Client: Which surface of the target does this nanobody cover?

Consultant: A patch of helix, strand and loop on a C40 family peptidase from Limnohabitans radicicola, mixing aromatic and charged side chains. Binding changes here are a structure prediction model's estimates, so structures and outcomes alike are computed, not measured.

Client: I have both sequences, numbered sequentially rather than by an antibody scheme.

Target: MKVTADDVVRTARSWLGTPYHHQGRLKGVGVDCAGLLVGVAQELGLSDFDVMGYTMRPDGESLRRHCDMQMKSITREELAAGDVLLFTFDAHPGHLGILSTPEHLIHAYLPRRKVVEHGMDAWWWAQAAGFYRFPGVH

Starting nanobody: QVQLQESGGGLVQAGGSLRLSCAASGTDFIFDNMGWYRQAPGKERELVAGINVDGVTAYADSVKSRFTISRDNAKNTVYLQMNSLKPEDTAVYYCAASIYDISGKSYWGQGTQVTVSS

Co-folded model of the target and the binder:
């Protein structure tokens, strides 16, 4: 069965409110930024990979390398709802999120201590350093 | 209505300093992010510095070590200390602030001119 962008968004939204926990992978119990992506991909049968043993702010090259291995790298012009954004801070990739609309982000966000959905602002766009699509999504 | 008011811009000689301030009014909530952006003639607007509610910052490479962003959540105010100014820092500087909710609201100031003479 083919997975749609709407399926990704619906699945990501089912994680809203999940508390933030470093290396957490359990919906409703605890999740971090990478854990949200892993959880969504696993629920949809798109991947069974995971990354463990990273710090609160994962090594930027390691996180990008993992994204490159597990997802299709796309251009900013191809970016659409259901796609994944990699964000950098101080030149290191350090955060991940899923677009729910062309202008909204779903992510596990430590300052809010949970998975949230909110509108993108100029600050988040300025930090965007990589764009990805889950394998098997059309 | 939410309003952002910049102050502190002006004309300064190269090597000099300026401190920009931006106060938010018309609300009691604390913004999830506040930041400074600039636009020089003929160029796209660019991030200069941003700061979240926990004090985590990001800077453009061109201003690192020279500029410092800070915020006072009690006053709903963000500051940009600009040291060692160069002519290439000449631009209109805009304050921006965001609330991270489903509405996706961002607020922008009107801008303040910073001109650095050689």
């Amino acid at each position: 069965m083919k997975v749609t962008a709407d399926d990704v968004v619906r699945t990501a939204r089912s994680w809203l409110g999940t508390p933030y926990h470093h290396q957490g992978r359990l919906k409703g119990v605890g999740v971090d930024c990478a854990g949200l992506l892993v959880g969504v991909a696993q629920e949809l049968g798109l991947s069974d990979f995971d990354v463990m043993g990273y710090t609160m702010r994962p090594d930027g090259e390691s996180l990008r390398r993992h994204c490159d291995m597990q997802m299709k790298s796309i251009t900013r012009e191809e970016l659409a709802a259901g796609d994944v954004l990699l964000f950098t801070f101080d030149a290191h990739p350090g955060h991940l999120g899923i677009l729910s609309t062309p202008e909204h982000l779903i992510h596990a966000y430590l300052p809010r201590r949970k998975v949230v959905e909110h509108g993108m602002d100029a600050w988040w766009w300025a930090q965007a350093a990589g764009f990805y699509r889950f394998p098997g999504v059309h | 209505q939410v309003q952002l008011q910049e102050s502190g811009g002006g004309l300064v000689q190269a090597g000099g300093s300026l401190r920009l301030s931006c106060a938010a009014s018309g609300t009691d909530f604390i913004f999830d992010n506040m930041g400074w952006y600039r636009q020089a003639p003929g160029k796209e607007r660019e991030l200069v510095a941003g700061i979240n509610v926990d004090g985590v910052t990001a800077y453009a490479d061109s201003v690192k070590s020279r500029f410092t962003i800070s915020r006072d959540n009690a006053k709903n105010t963000v500051y940009l200390q600009m040291n060692s100014l160069k002519p290439e820092d000449t631009a209109v500087y805009y304050c921006a602030a965001s609330i991270y909710d489903i509405s996706g609201k961002s607020y922008w100031g009107q801008g303040t001119q910073v001109t650095v003479s050689s």

The start is our first template. How should D32H rank against it?

Consultant: Far below, in the prediction. The binder's D32, in CDR1, forms a salt bridge with target R112. Histidine gives up the negative charge, which probably matters, though the complex is too uncertain to show new contacts.

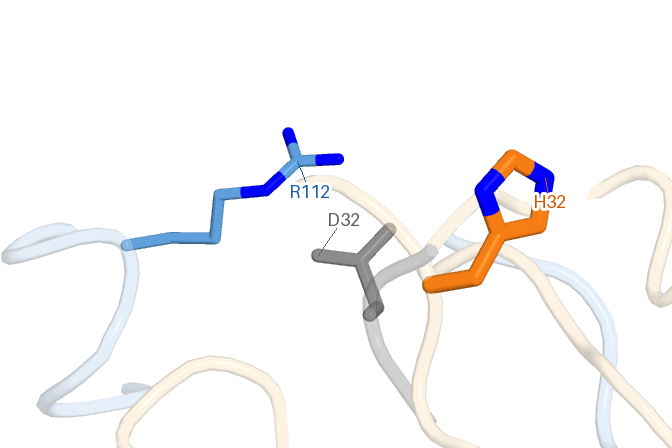
D32H laid onto the earlier pose beside target R112, with the old side chain gray, the new one orange and target residues blue. Throughout, dashed lines are the polar contacts of just the one model drawn; some don't hold up in repeat predictions, and the text doesn't count them.

Client: Does D32W outperform the template?

Consultant: No, it is predicted to underperform badly, with no reliable placement. Tryptophan is bulky and uncharged, so both replacements suggest that target R112 favors an acidic partner.

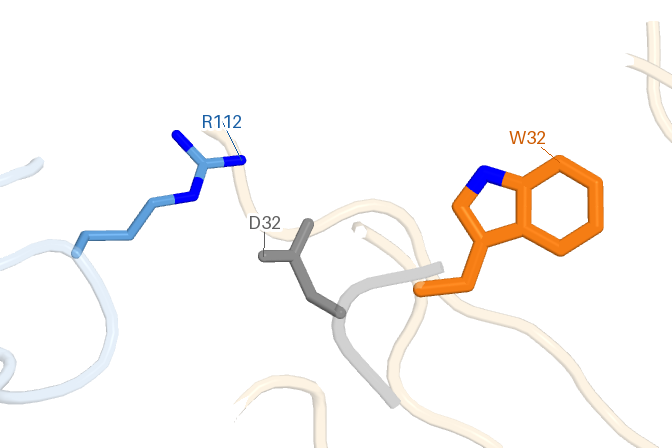
D32W laid onto the earlier pose, with target R112.

Client: Does N52Q/D54N/Y100P improve complementarity?

Consultant: Yes, predicted binding improves, and this becomes the template. In CDR2, the longer Q52 reaches target W123, while position 54 still only grazes target P111. In CDR3, proline gives up the tyrosine's hydrogen bonds to target R112, D121 and W124, but rests against Y109, R112 and H118.

Binder D32 and N33 gain hydrogen bonds to target Y109 and W123 respectively, and binder V56 meets target F89. Binder L47 loses target W123, and binder I102 loses target E117. A compact, rigid proline may let the loops settle differently, but the mutations share the credit.

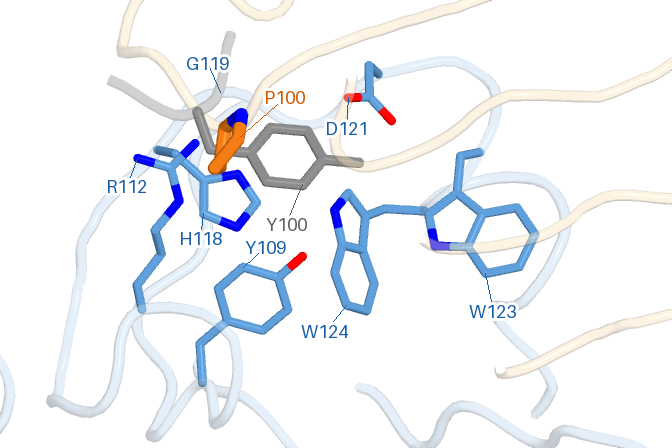
Y100P with target Y109, R112, H118, D121 and W124.

Client: Where does G104S rank?

Consultant: Far below the template, by prediction, without a dependable pose. The binder's G104, in CDR3, skims target G119, M120 and D121. Even a small side chain may crowd that stretch, or the loop may need glycine's backbone freedom.

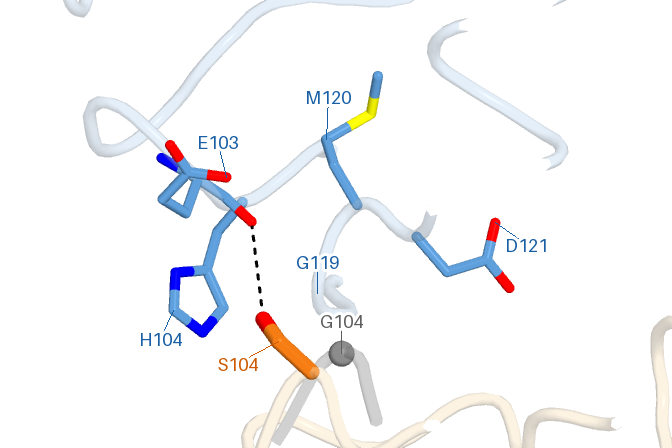
G104S with target H104, G119, M120 and D121.

Client: Does S98H do better than the template?

Consultant: No, it is expected to do much worse. The binder's S98, in CDR3, lies against target D121 and hydrogen-bonds to it. The new pose is unresolved, but a ring plausibly cannot fit where the small hydroxyl does.

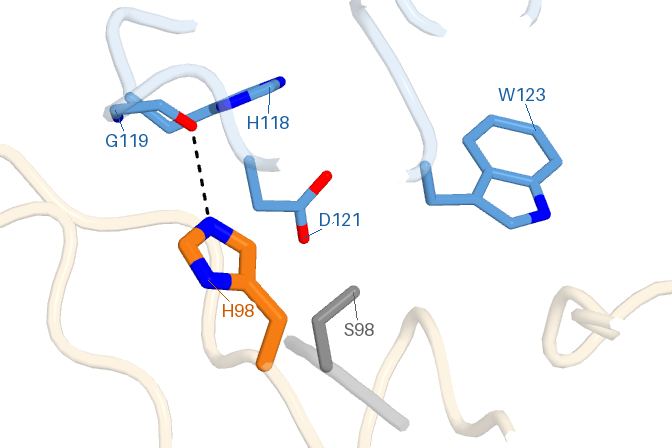
S98H with target H118, G119, D121 and W123.

Client: Is the fit improved by Y59V/S98R/I102Y?

Consultant: No, modelled binding worsens sharply, and the pose becomes uncertain. In the template, the backbones of binder Y59 and I102 hydrogen-bond to target D90 and H104 respectively. Arginine at binder 98 could in principle pair with target D121, but may be too long. Any of these mutations could be responsible.

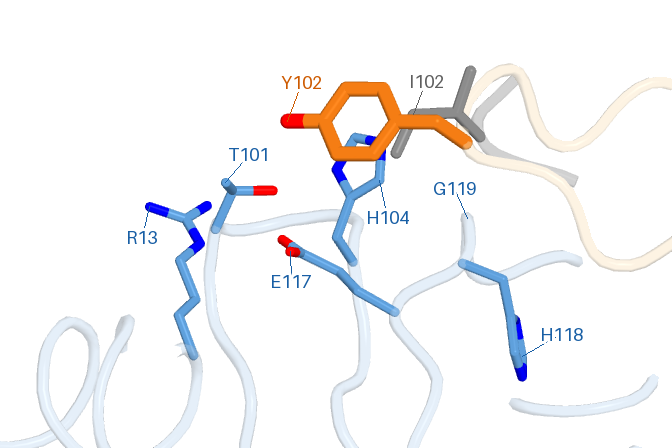
I102Y with target H104, E117, H118 and G119.

Client: How does D101N/G104D compare?

Consultant: Its predicted rank is far lower, with no trustworthy complex. Binder D101 bonds backbone to backbone with target G119, which asparagine could also do. Losing the binder's glycine again is my suspicion, though this pair cannot establish it.

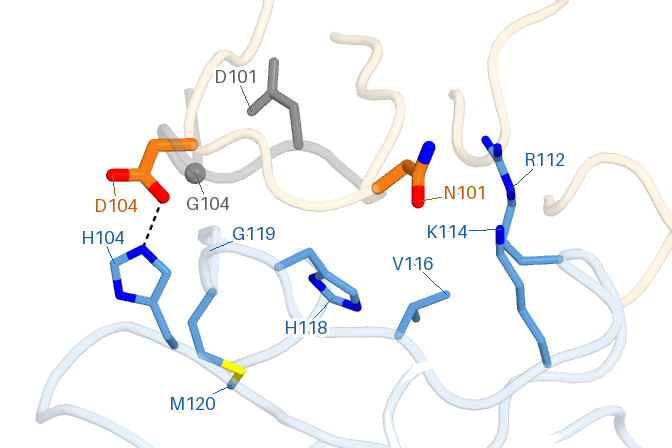
G104D and D101N with target H104, R112, H118, G119 and M120.

Client: Does N54D beat the template?

Consultant: No, they are predicted to perform alike. Binder N54 only brushes target P111. Aspartate forms a salt bridge with target R57, while binder V56 loses touch with target H92. These may offset each other, or an exposed salt bridge may add little. We keep N54.

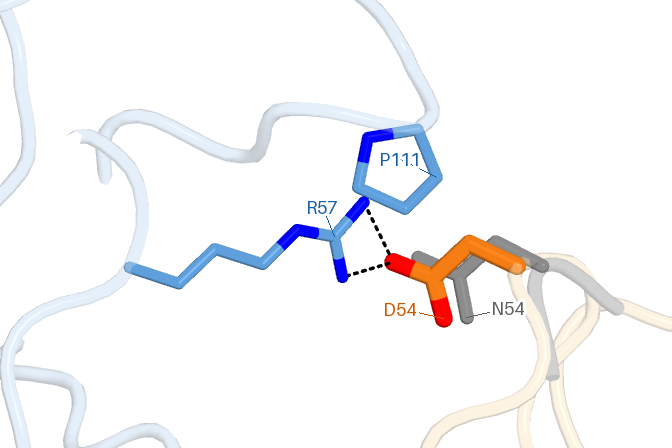
N54D with target R57 and P111.

Client: Does V56I make a better fit?

Consultant: Yes, computed binding improves, and I56 joins the template. This CDR2 residue sits against target F89 and H92 both before and after. Isoleucine's extra carbon probably fills the space beside those rings more fully.

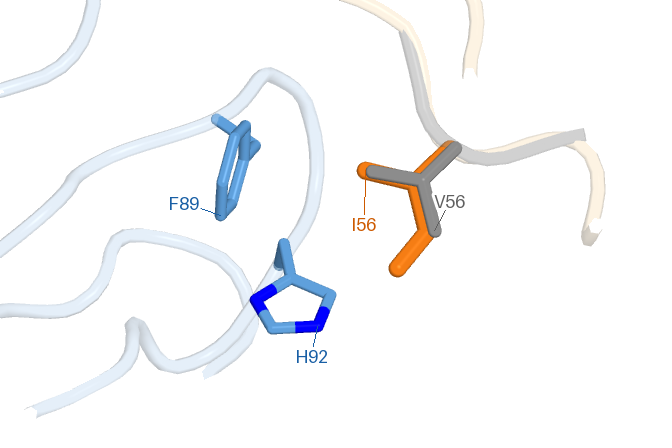
V56I with target F89 and H92.

Client: Where does S98H stand on this template?

Consultant: Far below it, again without a credible predicted pose. The serine's hydrogen bond to target D121 is still at stake, and the change in CDR2 apparently makes histidine no easier to accommodate.

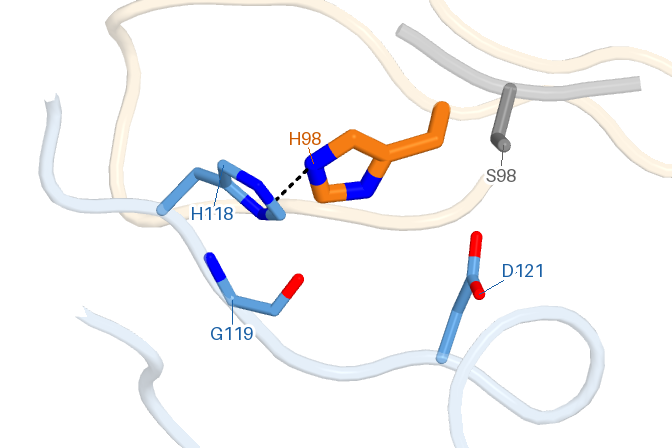
S98H with target H118, G119 and D121.

Client: Does the Q52T/I56V/P100Y candidate outperform it?

Consultant: No, it falls far short in the prediction. Binder T52 still touches target W123, but V56 keeps only target F89, losing H92. The tyrosine recovers its hydrogen bonds to target R112, D121 and W124, and binder N54 and I102 gain contact with target P111 and E117 respectively. Meanwhile binder D32 loses its bond to target Y109, and binder V53 leaves target P111. Restored hydrogen bonds evidently do not guarantee a better candidate, although the blame cannot be divided.

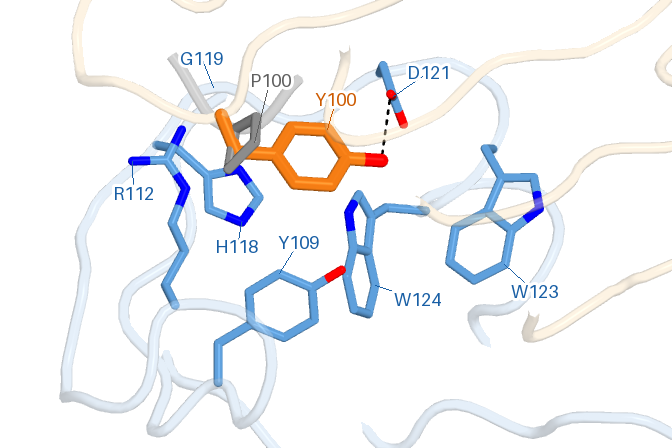
P100Y with target Y109, R112, H118, D121 and W124.

Client: Does S98R/P100S/S106T help the interface?

Consultant: No, expected binding is much worse, and the binder cannot be placed with confidence. These CDR3 mutations replace the serine bonded to target D121, the proline against target Y109, R112 and H118, and a serine at the edge of target D121 and A122. A bulkier position 98 and a looser loop are both plausible causes.

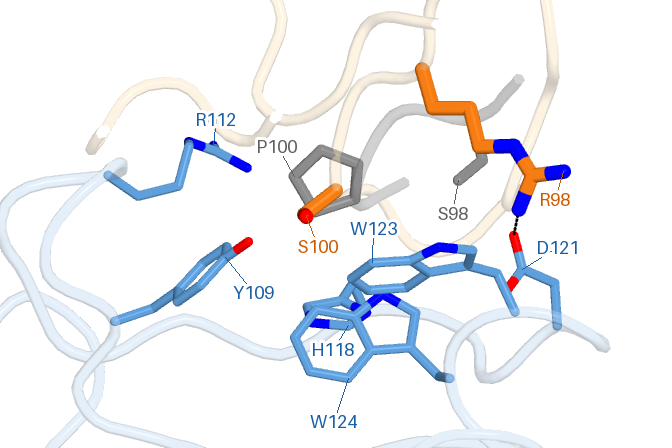
P100S and S98R with target Y109, R112, H118 and D121.

Client: How should I rank I99F/G104L/S106A?

Consultant: Far below the template in predicted binding, with the pose in doubt. All of these CDR3 residues touch the target only lightly, binder I99 near target R112 and D121, so the contacts explain little. It does fit the pattern that every candidate replacing binder G104 fares badly.

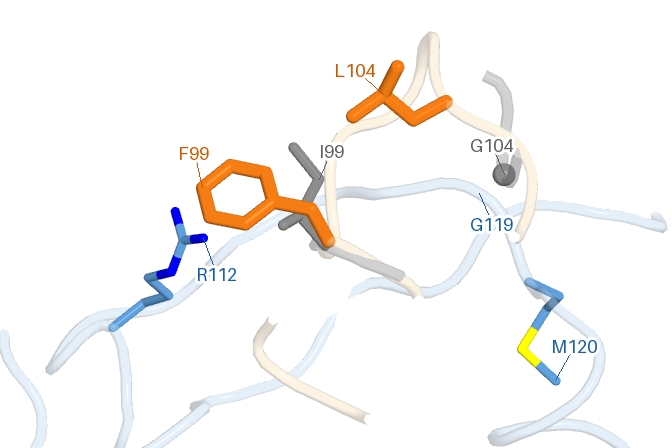
G104L and I99F laid onto the earlier pose, with target R112, G119 and M120.

Client: Is Q52T/N54D stronger than the template?

Consultant: No, it is predicted to be much weaker, with no clear binding geometry. N54D alone was neutral on an earlier template, so suspicion falls on Q52T. The shorter, branched threonine may suit target W123 less well than glutamine, although it managed to touch that ring in the earlier combination.

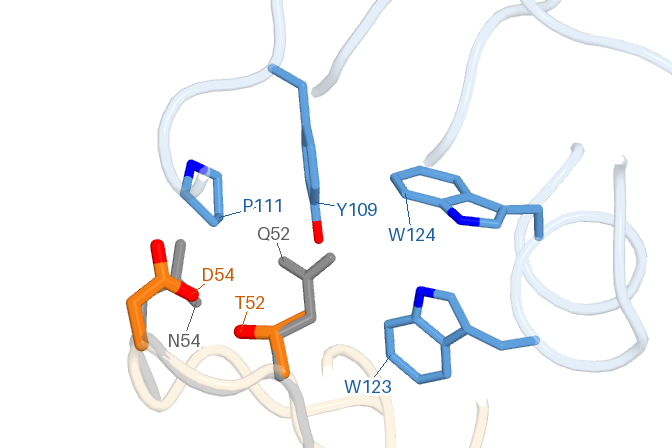
Q52T and N54D laid onto the earlier pose, with target Y109, P111 and W123.

Client: Does T57I/Y59T improve complementarity?

Consultant: Yes, modelled binding improves, making this the template. Binder position 57 keeps its backbone pairing with target D90, and isoleucine adds side-chain contact. Binder Y59 was only grazing D90, whereas T59 hydrogen-bonds to it through both backbone and side chain. Binder A58 also gains target Q127. A short hydroxyl seems well placed for this aspartate, but neither mutation is tested alone.

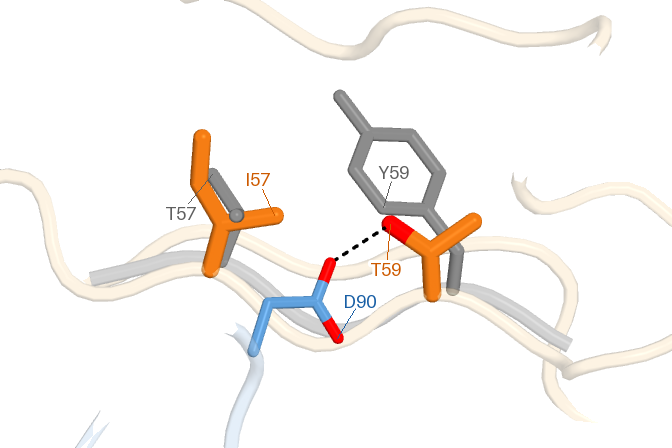
T57I and Y59T with target D90.

Client: And where does N33Q/I57P/S98G rank?

Consultant: Far lower, in the prediction, and without a reliable pose. Glutamine lengthens the binder side chain that hydrogen-bonds to target W123. Proline lacks the backbone NH that may serve the pairing with target D90, and glycine removes the hydroxyl facing target D121. Each could contribute.

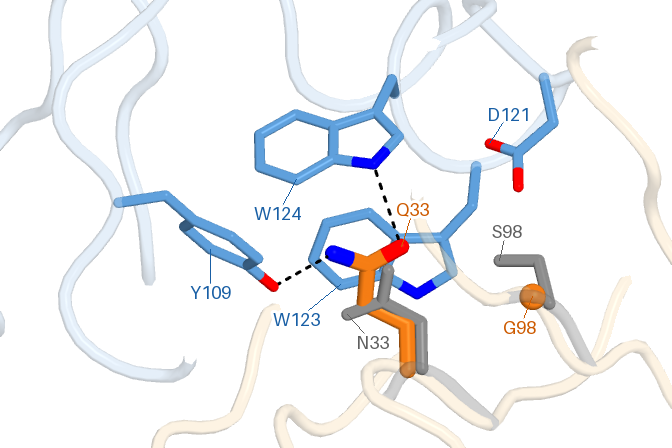
N33Q and S98G with target Y109, D121, W123 and W124.

Client: Which design is best overall?

Consultant: The one carrying N52Q/D54N/V56I/T57I/Y59T/Y100P. It is predicted to bind far better than the start, with a confidently modelled interface.

Its sequence: QVQLQESGGGLVQAGGSLRLSCAASGTDFIFDNMGWYRQAPGKERELVAGIQVNGIIATADSVKSRFTISRDNAKNTVYLQMNSLKPEDTAVYYCAASIPDISGKSYWGQGTQVTVSS

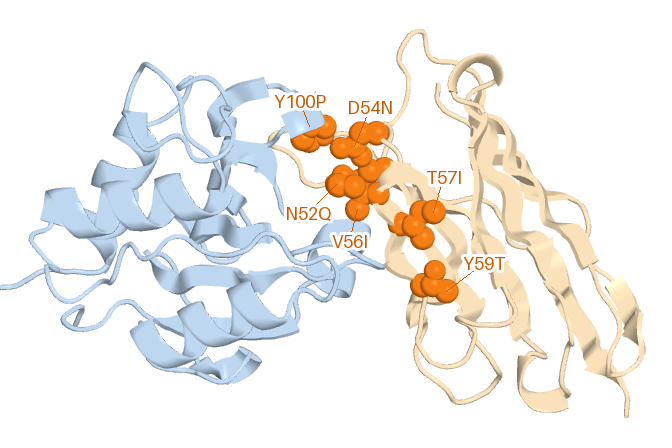
The final complex, with the target pale blue, the binder pale orange and side chains differing from the start as orange spheres.

Client: So what does this target want from a binder?

Consultant: The predictions favor an acid at binder 32 for target R112 and Y109, a small hydroxyl at binder 98 for target D121, and glycine at binder 104. Isoleucine at binder 56 suits target F89 and H92.

With support only from combined mutations, they favor proline at binder 100, N33 and Q52 against target W123, and I57 and T59 around target D90, which also forms a salt bridge with binder K64. The backbones of binder D101 and I102 hold target G119 and H104, while framework Y37, L47 and W108 cover the target helix from A122 to A126. Binder 54 accepts asparagine or aspartate.

Avoid rings at binder 32, bulk at 98 and side chains at 104, and be wary of threonine at 52. Above all, the predictions favor close fit over simply adding hydrogen bonds or salt bridges.